Side-chain choices for a minibinder against a PTS EIIA type-2 protein

An arginine projects from a helix at the binding site of this PTS EIIA type-2 domain-containing protein from Bacillales, offering a positive charge on a surface that also carries nonpolar side chains. The binder is an 88-residue helical miniprotein. All structures and binding outcomes here are computed predictions, with no experiment behind them.

Target sequence: MSAKTINGLVFDQDLIQLHARYDSREELIKSFGKMIEEKNYAKKGYTESLLQREIEYPTGINMGTIGIAIPHTNKEFVNETAIAVAVLDNSIEFEDMGGSDETVNAEIVMVLVVKNPKMHISFLKNLTSLFQEEKFVKRFQNATNPDEIEEILLKLL

Starting binder: SEKELIAILLSKIYHLFEKILVLHIQVRNHEKARKAVEKAIDKIEELYAKYFGEGSWNSDNLEVVNFVYKEVKKLYDELMAEVEEILQ

Modelled complex:
Amino acid sequence: MSAKTINGLVFDQDLIQLHARYDSREELIKSFGKMIEEKNYAKKGYTESLLQREIEYPTGINMGTIGIAIPHTNKEFVNETAIAVAVLDNSIEFEDMGGSDETVNAEIVMVLVVKNPKMHISFLKNLTSLFQEEKFVKRFQNATNPDEIEEILLKLL
Amino acid sequence: SEKELIAILLSKIYHLFEKILVLHIQVRNHEKARKAVEKAIDKIEELYAKYFGEGSWNSDNLEVVNFVYKEVKKLYDELMAEVEEILQ
Repeated sequence: MSAKTINGLVFDQDLIQLHARYDSREELIKSFGKMIEEKNYAKKGYTESLLQREIEYPTGINMGTIGIAIPHTNKEFVNETAIAVAVLDNSIEFEDMGGSDETVNAEIVMVLVVKNPKMHISFLKNLTSLFQEEKFVKRFQNATNPDEIEEILLKLL
Repeated sequence: SEKELIAILLSKIYHLFEKILVLHIQVRNHEKARKAVEKAIDKIEELYAKYFGEGSWNSDNLEVVNFVYKEVKKLYDELMAEVEEILQ
């Protein structure tokens, strides 16, 4: 599968998993982190940084329409900006990004590999706005191939 | 190290912004609170555009990252106070 870059964002379909299943957020983060490191989108140590940040600053979000999670860490280990996506057949518990004691049943997990902090903030804002809209949530959940996910990710630019 | 401190500060900045985004979702149907949150989001984006863009001052500079952290923290604290007053 080929990768392409648009406005500094790498689009790699290997980073898009439809109908994914994981037993825990740790298993998911380790799996994507390893793949991101193997593709050299991030340096060695990225996965450990991602796991540690999720413990300290959880990324579960109840959008009202759906639960999502957006694991991310700082730019220290990042070589290329990319977004990895898991559309889950089963939800995975994440802790609330807002700091409450509530858990979030994430049905979509997006691992953000962000080199540029400005782009990072833009992605967070655009992503949370987009996922409040039912029609885009349904497009994500109903996607049958990675191209459909990439079309939606372009809107985060 | 300086790199470690930058990483810590960036993580704190992201955390504060993330809490603002969750608040935005929570107050989306309260017009006055939502607009206050949107204004804070816009100001934070302006800070990033000015200080974390392509210029000679960027996110690899501890002084710059620390300045942006302090500004974001100030905006966050002011927003929380404003929203608390609105929602009373």

Each variant makes a replacement in the best binder so far, called the incumbent, and is compared with it.

Binder Val22, in helix 1, rests against target Met97 and Gly98. What does p.Val22Ile do? It is predicted to impair binding. Isoleucine keeps both partners and reaches target Ile61, but binder Glu45 and Tyr48 lose their packing against target Lys125 and Ile121, respectively. Extra bulk on a stiff, beta-branched side chain may be hard to accommodate here.

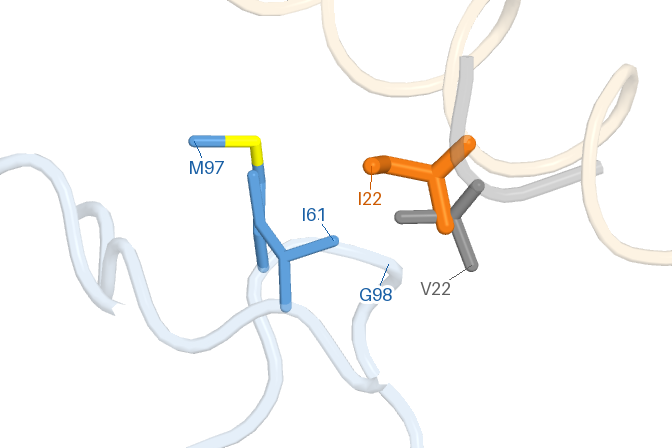
The p.Val22Ile site, with the old side chain gray, the new one orange, and target Ile61, Met97 and Gly98 blue. These views use one predicted model apiece and draw its polar contacts as dashes; the description keeps to bonds found in a majority of the models.

Binder Ile13, also in helix 1, has no lasting contact with the target. Does p.Ile13Gly matter? Predicted binding is essentially unchanged, and the starting design stays. Glycine makes no contact either. The same Glu45 and Tyr48 packing disappears, as does the salt bridge from binder Glu18 to target Arg53, so those losses need not carry a net cost.

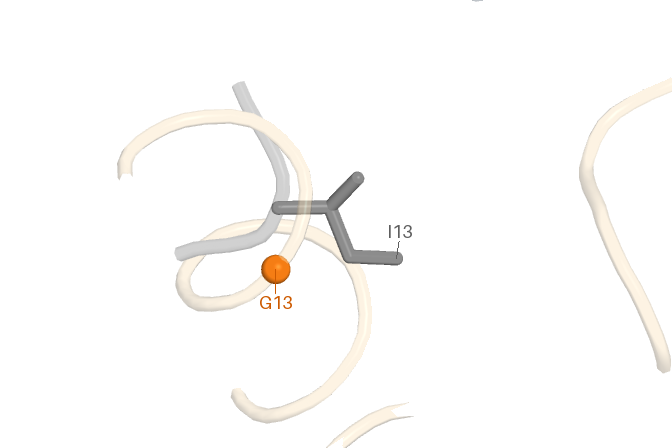
The p.Ile13Gly site, with no target residue near enough to draw.

Binder Leu21 lies in helix 1 against target Leu124, Lys125 and Thr128. How does p.Leu21Ser fare? Predicted affinity falls. Serine only grazes Leu124 and Thr128, and is probably too short and polar to cover this stretch of target helix as leucine does.

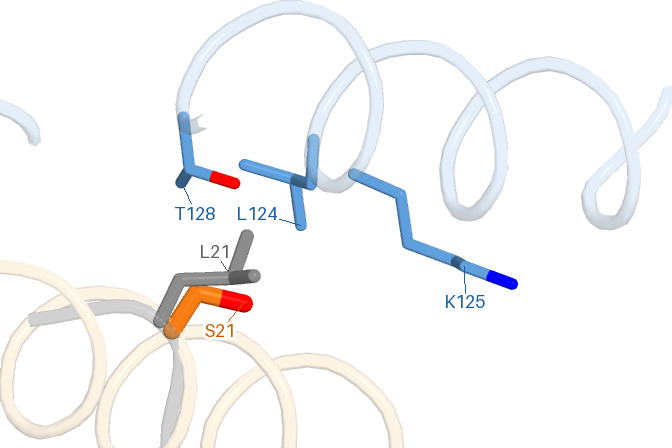
The p.Leu21Ser replacement beside target Leu124, Lys125 and Thr128.

In helix 2, binder Asp42 brushes target Lys125. What follows from p.Asp42Glu? The variant scores level with the incumbent. Glutamate keeps the negative charge and adds reach, yet finds no stable partner on the target, suggesting that this position contributes little to the interface.

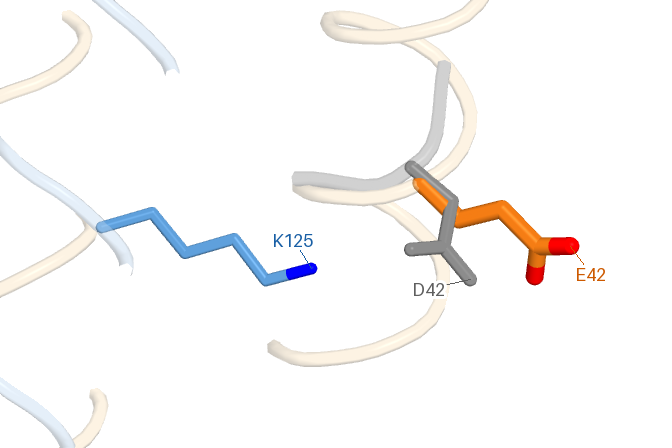
The p.Asp42Glu replacement with target Lys125.

Binder Tyr14, in helix 1, nestles against target Pro117, His120 and Ile121. What is the effect of p.Tyr14His? It is predicted to weaken binding. Histidine retains only Pro117, and the Glu45 and Tyr48 packing in binder helix 2 again loosens. The smaller, more polar ring likely fills this patch less well.

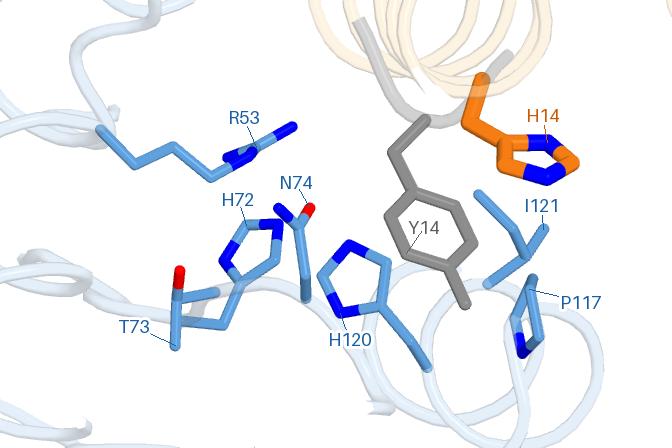
The p.Tyr14His replacement among target residues including Pro117, His120 and Ile121.

Binder Trp57 sits in a loop and makes no persistent target contact. What happens with p.Trp57Thr? Predicted affinity rises sharply, and this variant becomes the incumbent. Threonine does not engage the target either, but hydrogen bonds appear along helix 1: a backbone bond between binder Ala7 and target Asn74, and bonds from binder Ser11 to target Arg53 and binder Tyr14 to target His120. Tyr14 also stops leaning on target Pro117. Removing the bulky indole may let the binder settle differently, an indirect effect.

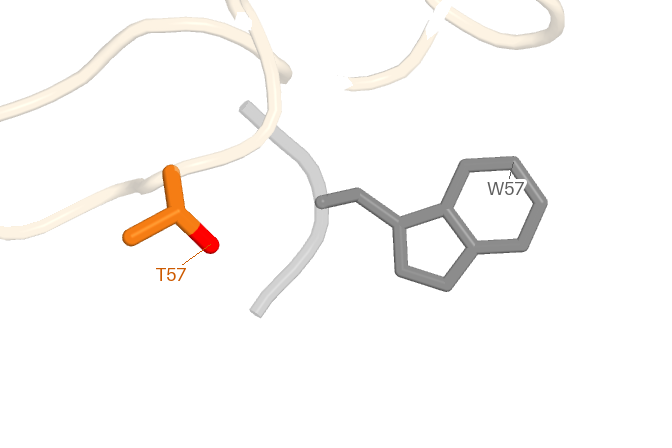
The p.Trp57Thr site, with the old binder laid onto the new pose and no target residue near enough to draw.

Early in helix 1, binder Lys3 makes glancing contact with target Glu76. Does p.Lys3Arg change anything? Predicted binding holds about steady. Arginine also just skims Glu76, so neither positive side chain seems placed for a firm salt bridge.

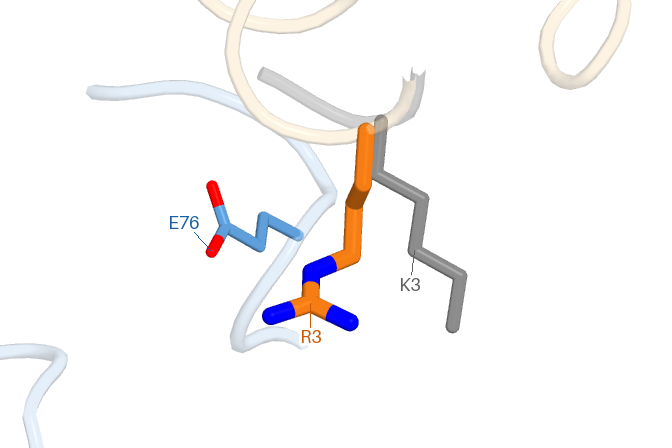
The p.Lys3Arg replacement with target Glu76.

With Thr57 in place, binder Ile13 still lacks a regular target partner. What does p.Ile13Gly do in this background? It is predicted to improve binding and is carried forward. Glycine itself stays out of contact, but binder Ala7 now packs against target Asn74, and binder Leu10 and Tyr14 against target Pro117, while the Tyr14 hydrogen bond to target His120 goes. Glycine usually destabilizes helices, but removing a side chain may let this one seat more closely. Since the same replacement is neutral in the starting design, its benefit appears to depend on Thr57.

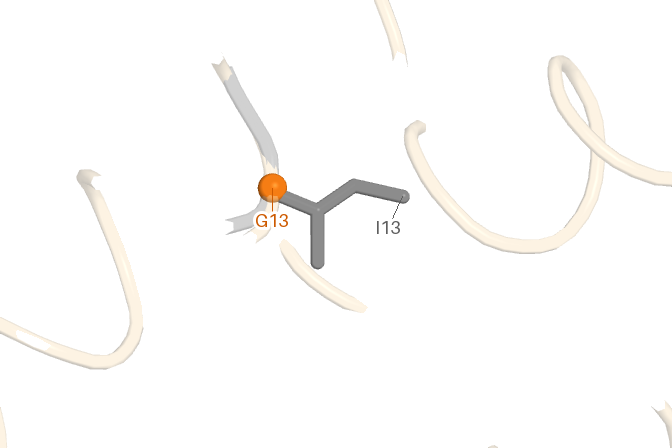
The p.Ile13Gly replacement, with no target residue within drawing distance.

Binder Arg28, in a loop, just reaches target Gln132. How does p.Arg28Thr compare? It scores about the same as the incumbent. Threonine keeps a similarly faint contact, which suggests that neither length nor positive charge matters much here.

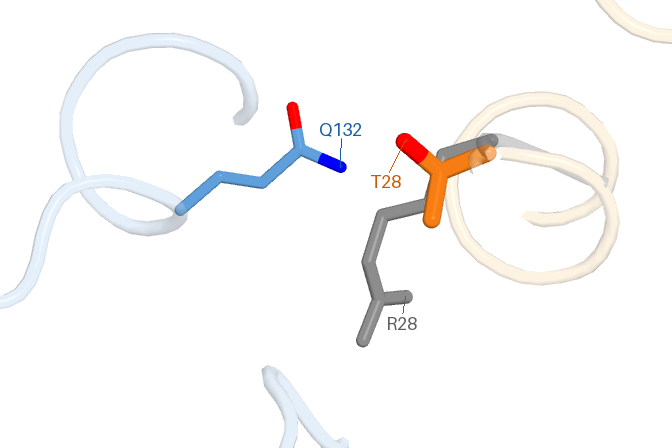
The p.Arg28Thr replacement with target Gln132.

Binder Gly53, another loop residue, lightly touches target Asn116 and Lys118. What comes of p.Gly53Pro? Predicted affinity hardly moves. Proline grazes Asn116 alone. The loop apparently tolerates a much more restricted backbone without profiting from it.

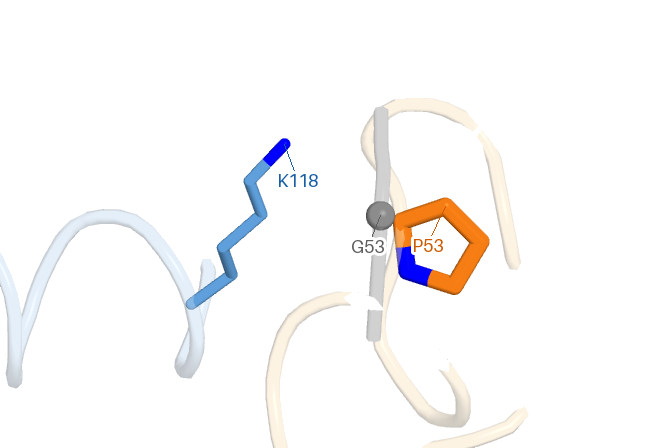
The p.Gly53Pro replacement with target Lys118.

From helix 2, binder Tyr48 covers target Pro117, Lys118 and Ile121. What does removing its hydroxyl through p.Tyr48Phe do? Predicted binding is about unchanged. Phenylalanine keeps the same partners, implying that the aromatic ring does the packing and the hydroxyl is dispensable.

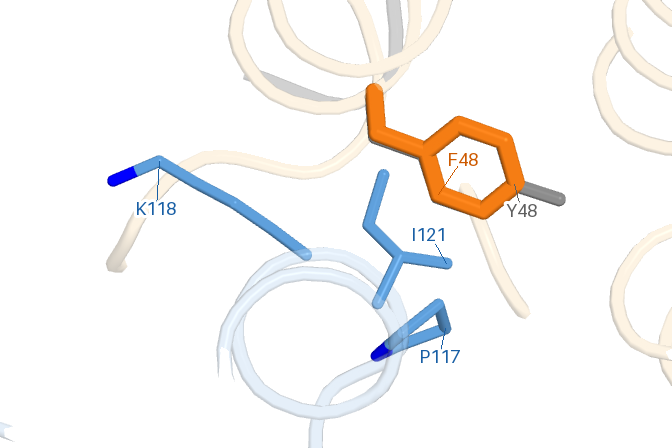
The p.Tyr48Phe replacement beside target Pro117, Lys118 and Ile121.

Binder Ser11, in helix 1, hydrogen-bonds to target Arg53, partly through backbone atoms. Where does p.Ser11Gln land? It comes out roughly even with the incumbent. Glutamine still hydrogen-bonds to Arg53, but gives up the backbone bond and lies against target Tyr57. The gain and loss may cancel.

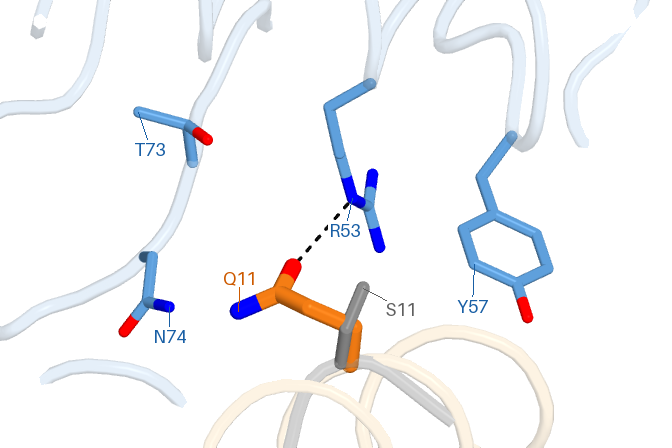
The p.Ser11Gln replacement with target Arg53, Tyr57, Thr73 and Asn74.

Binder Phe52, in helix 2, sits against target Pro117 and shares a backbone hydrogen bond with target Asn116. What does p.Phe52Tyr bring? No appreciable change in binding is predicted. Tyrosine preserves both interactions, and its added hydroxyl seems to find nothing useful to do.

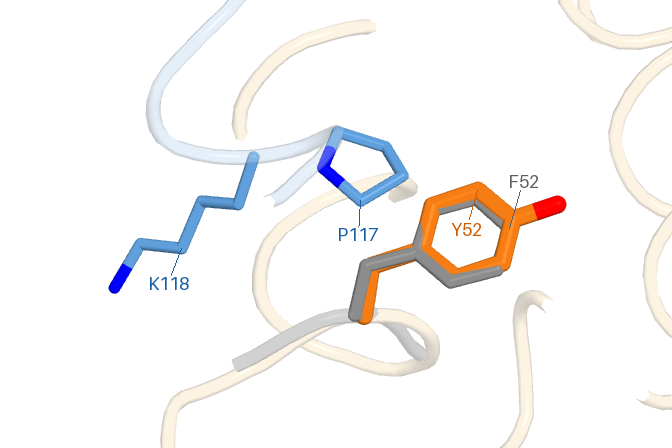
The p.Phe52Tyr replacement with target Pro117 and Lys118.

Binder Lys12, in helix 1, is in marginal contact with target Tyr57. How does p.Lys12Gly turn out? Predicted affinity stays about where it is, and lysine is retained. Glycine has the same slight contact, so the lysine side chain probably adds little at the interface.

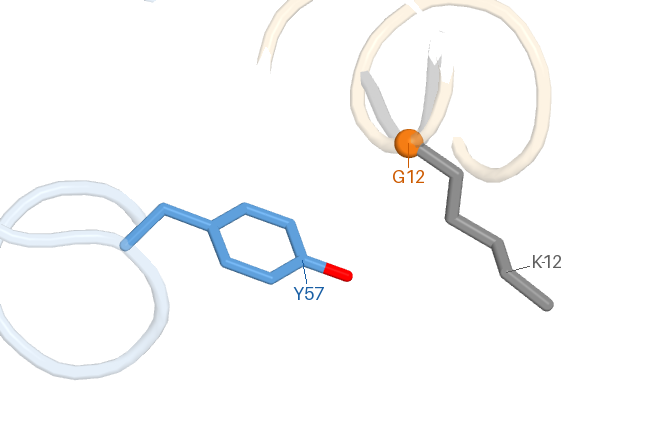
The p.Lys12Gly replacement with target Tyr57.

Binder Val22 still rests on target Met97 and Gly98. What about p.Val22Leu? Predicted binding is effectively unchanged, so valine stays. Leucine touches target Ile61, Met97 and Gly98 only lightly. Without isoleucine's beta branch it may accommodate its bulk more easily, although the two replacements are made in different incumbents, which limits the comparison.

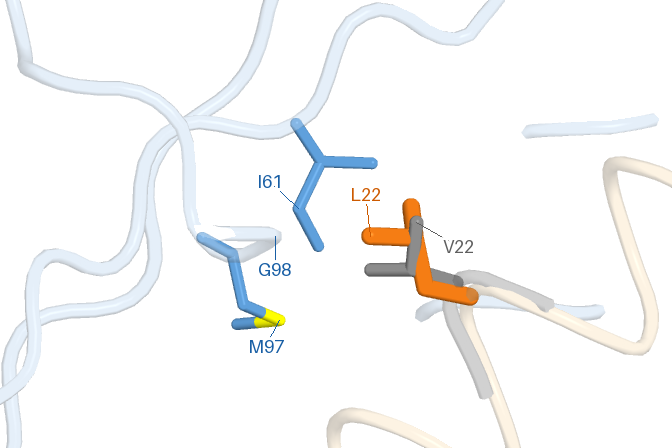
The p.Val22Leu replacement with target Ile61, Met97 and Gly98.

The best design overall is p.Ile13Gly + p.Trp57Thr, which scores far above the start in predicted binding and has a confidently modelled interface.

Final binder: SEKELIAILLSKGYHLFEKILVLHIQVRNHEKARKAVEKAIDKIEELYAKYFGEGSTNSDNLEVVNFVYKEVKKLYDELMAEVEEILQ

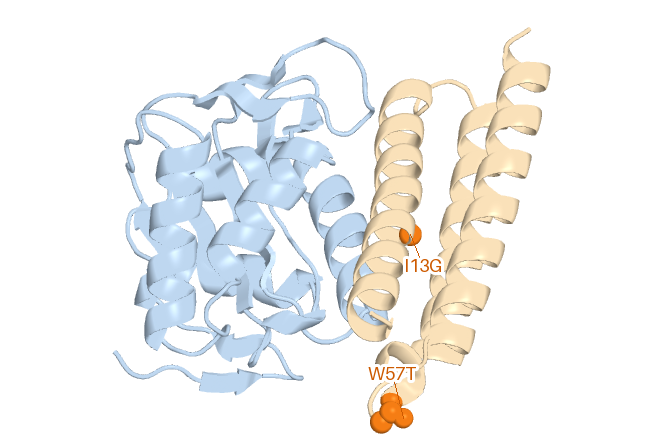
The final complex, with the target pale blue, the binder pale orange, and the p.Ile13Gly + p.Trp57Thr positions as orange spheres.

Against this target, the predictions favor a binder whose helix 1 supplies broad nonpolar coverage. The clearest preferences are a large aromatic at binder position 14, facing target Pro117, His120 and Ile121, and a leucine-sized hydrophobic side chain at 21, facing target Leu124, Lys125 and Thr128. Valine or leucine suits position 22. In helix 2, either phenylalanine or tyrosine serves at 48 and 52. Binder Leu10, His15, Phe17, Ile25 and Ile41 extend the modelled packing, though no variant tests them.

Among polar contacts, serine or glutamine at binder position 11 hydrogen-bonds to target Arg53. Binder Glu18, Glu45 and Asp60, also never replaced, pair with target Arg53, Lys125 and Lys75, respectively. The predictions argue against histidine at binder position 14, serine at 21 and, at least in the starting background, isoleucine at 22. Away from the contact surface, they favor threonine over tryptophan at binder position 57 and, once that is in place, glycine at 13.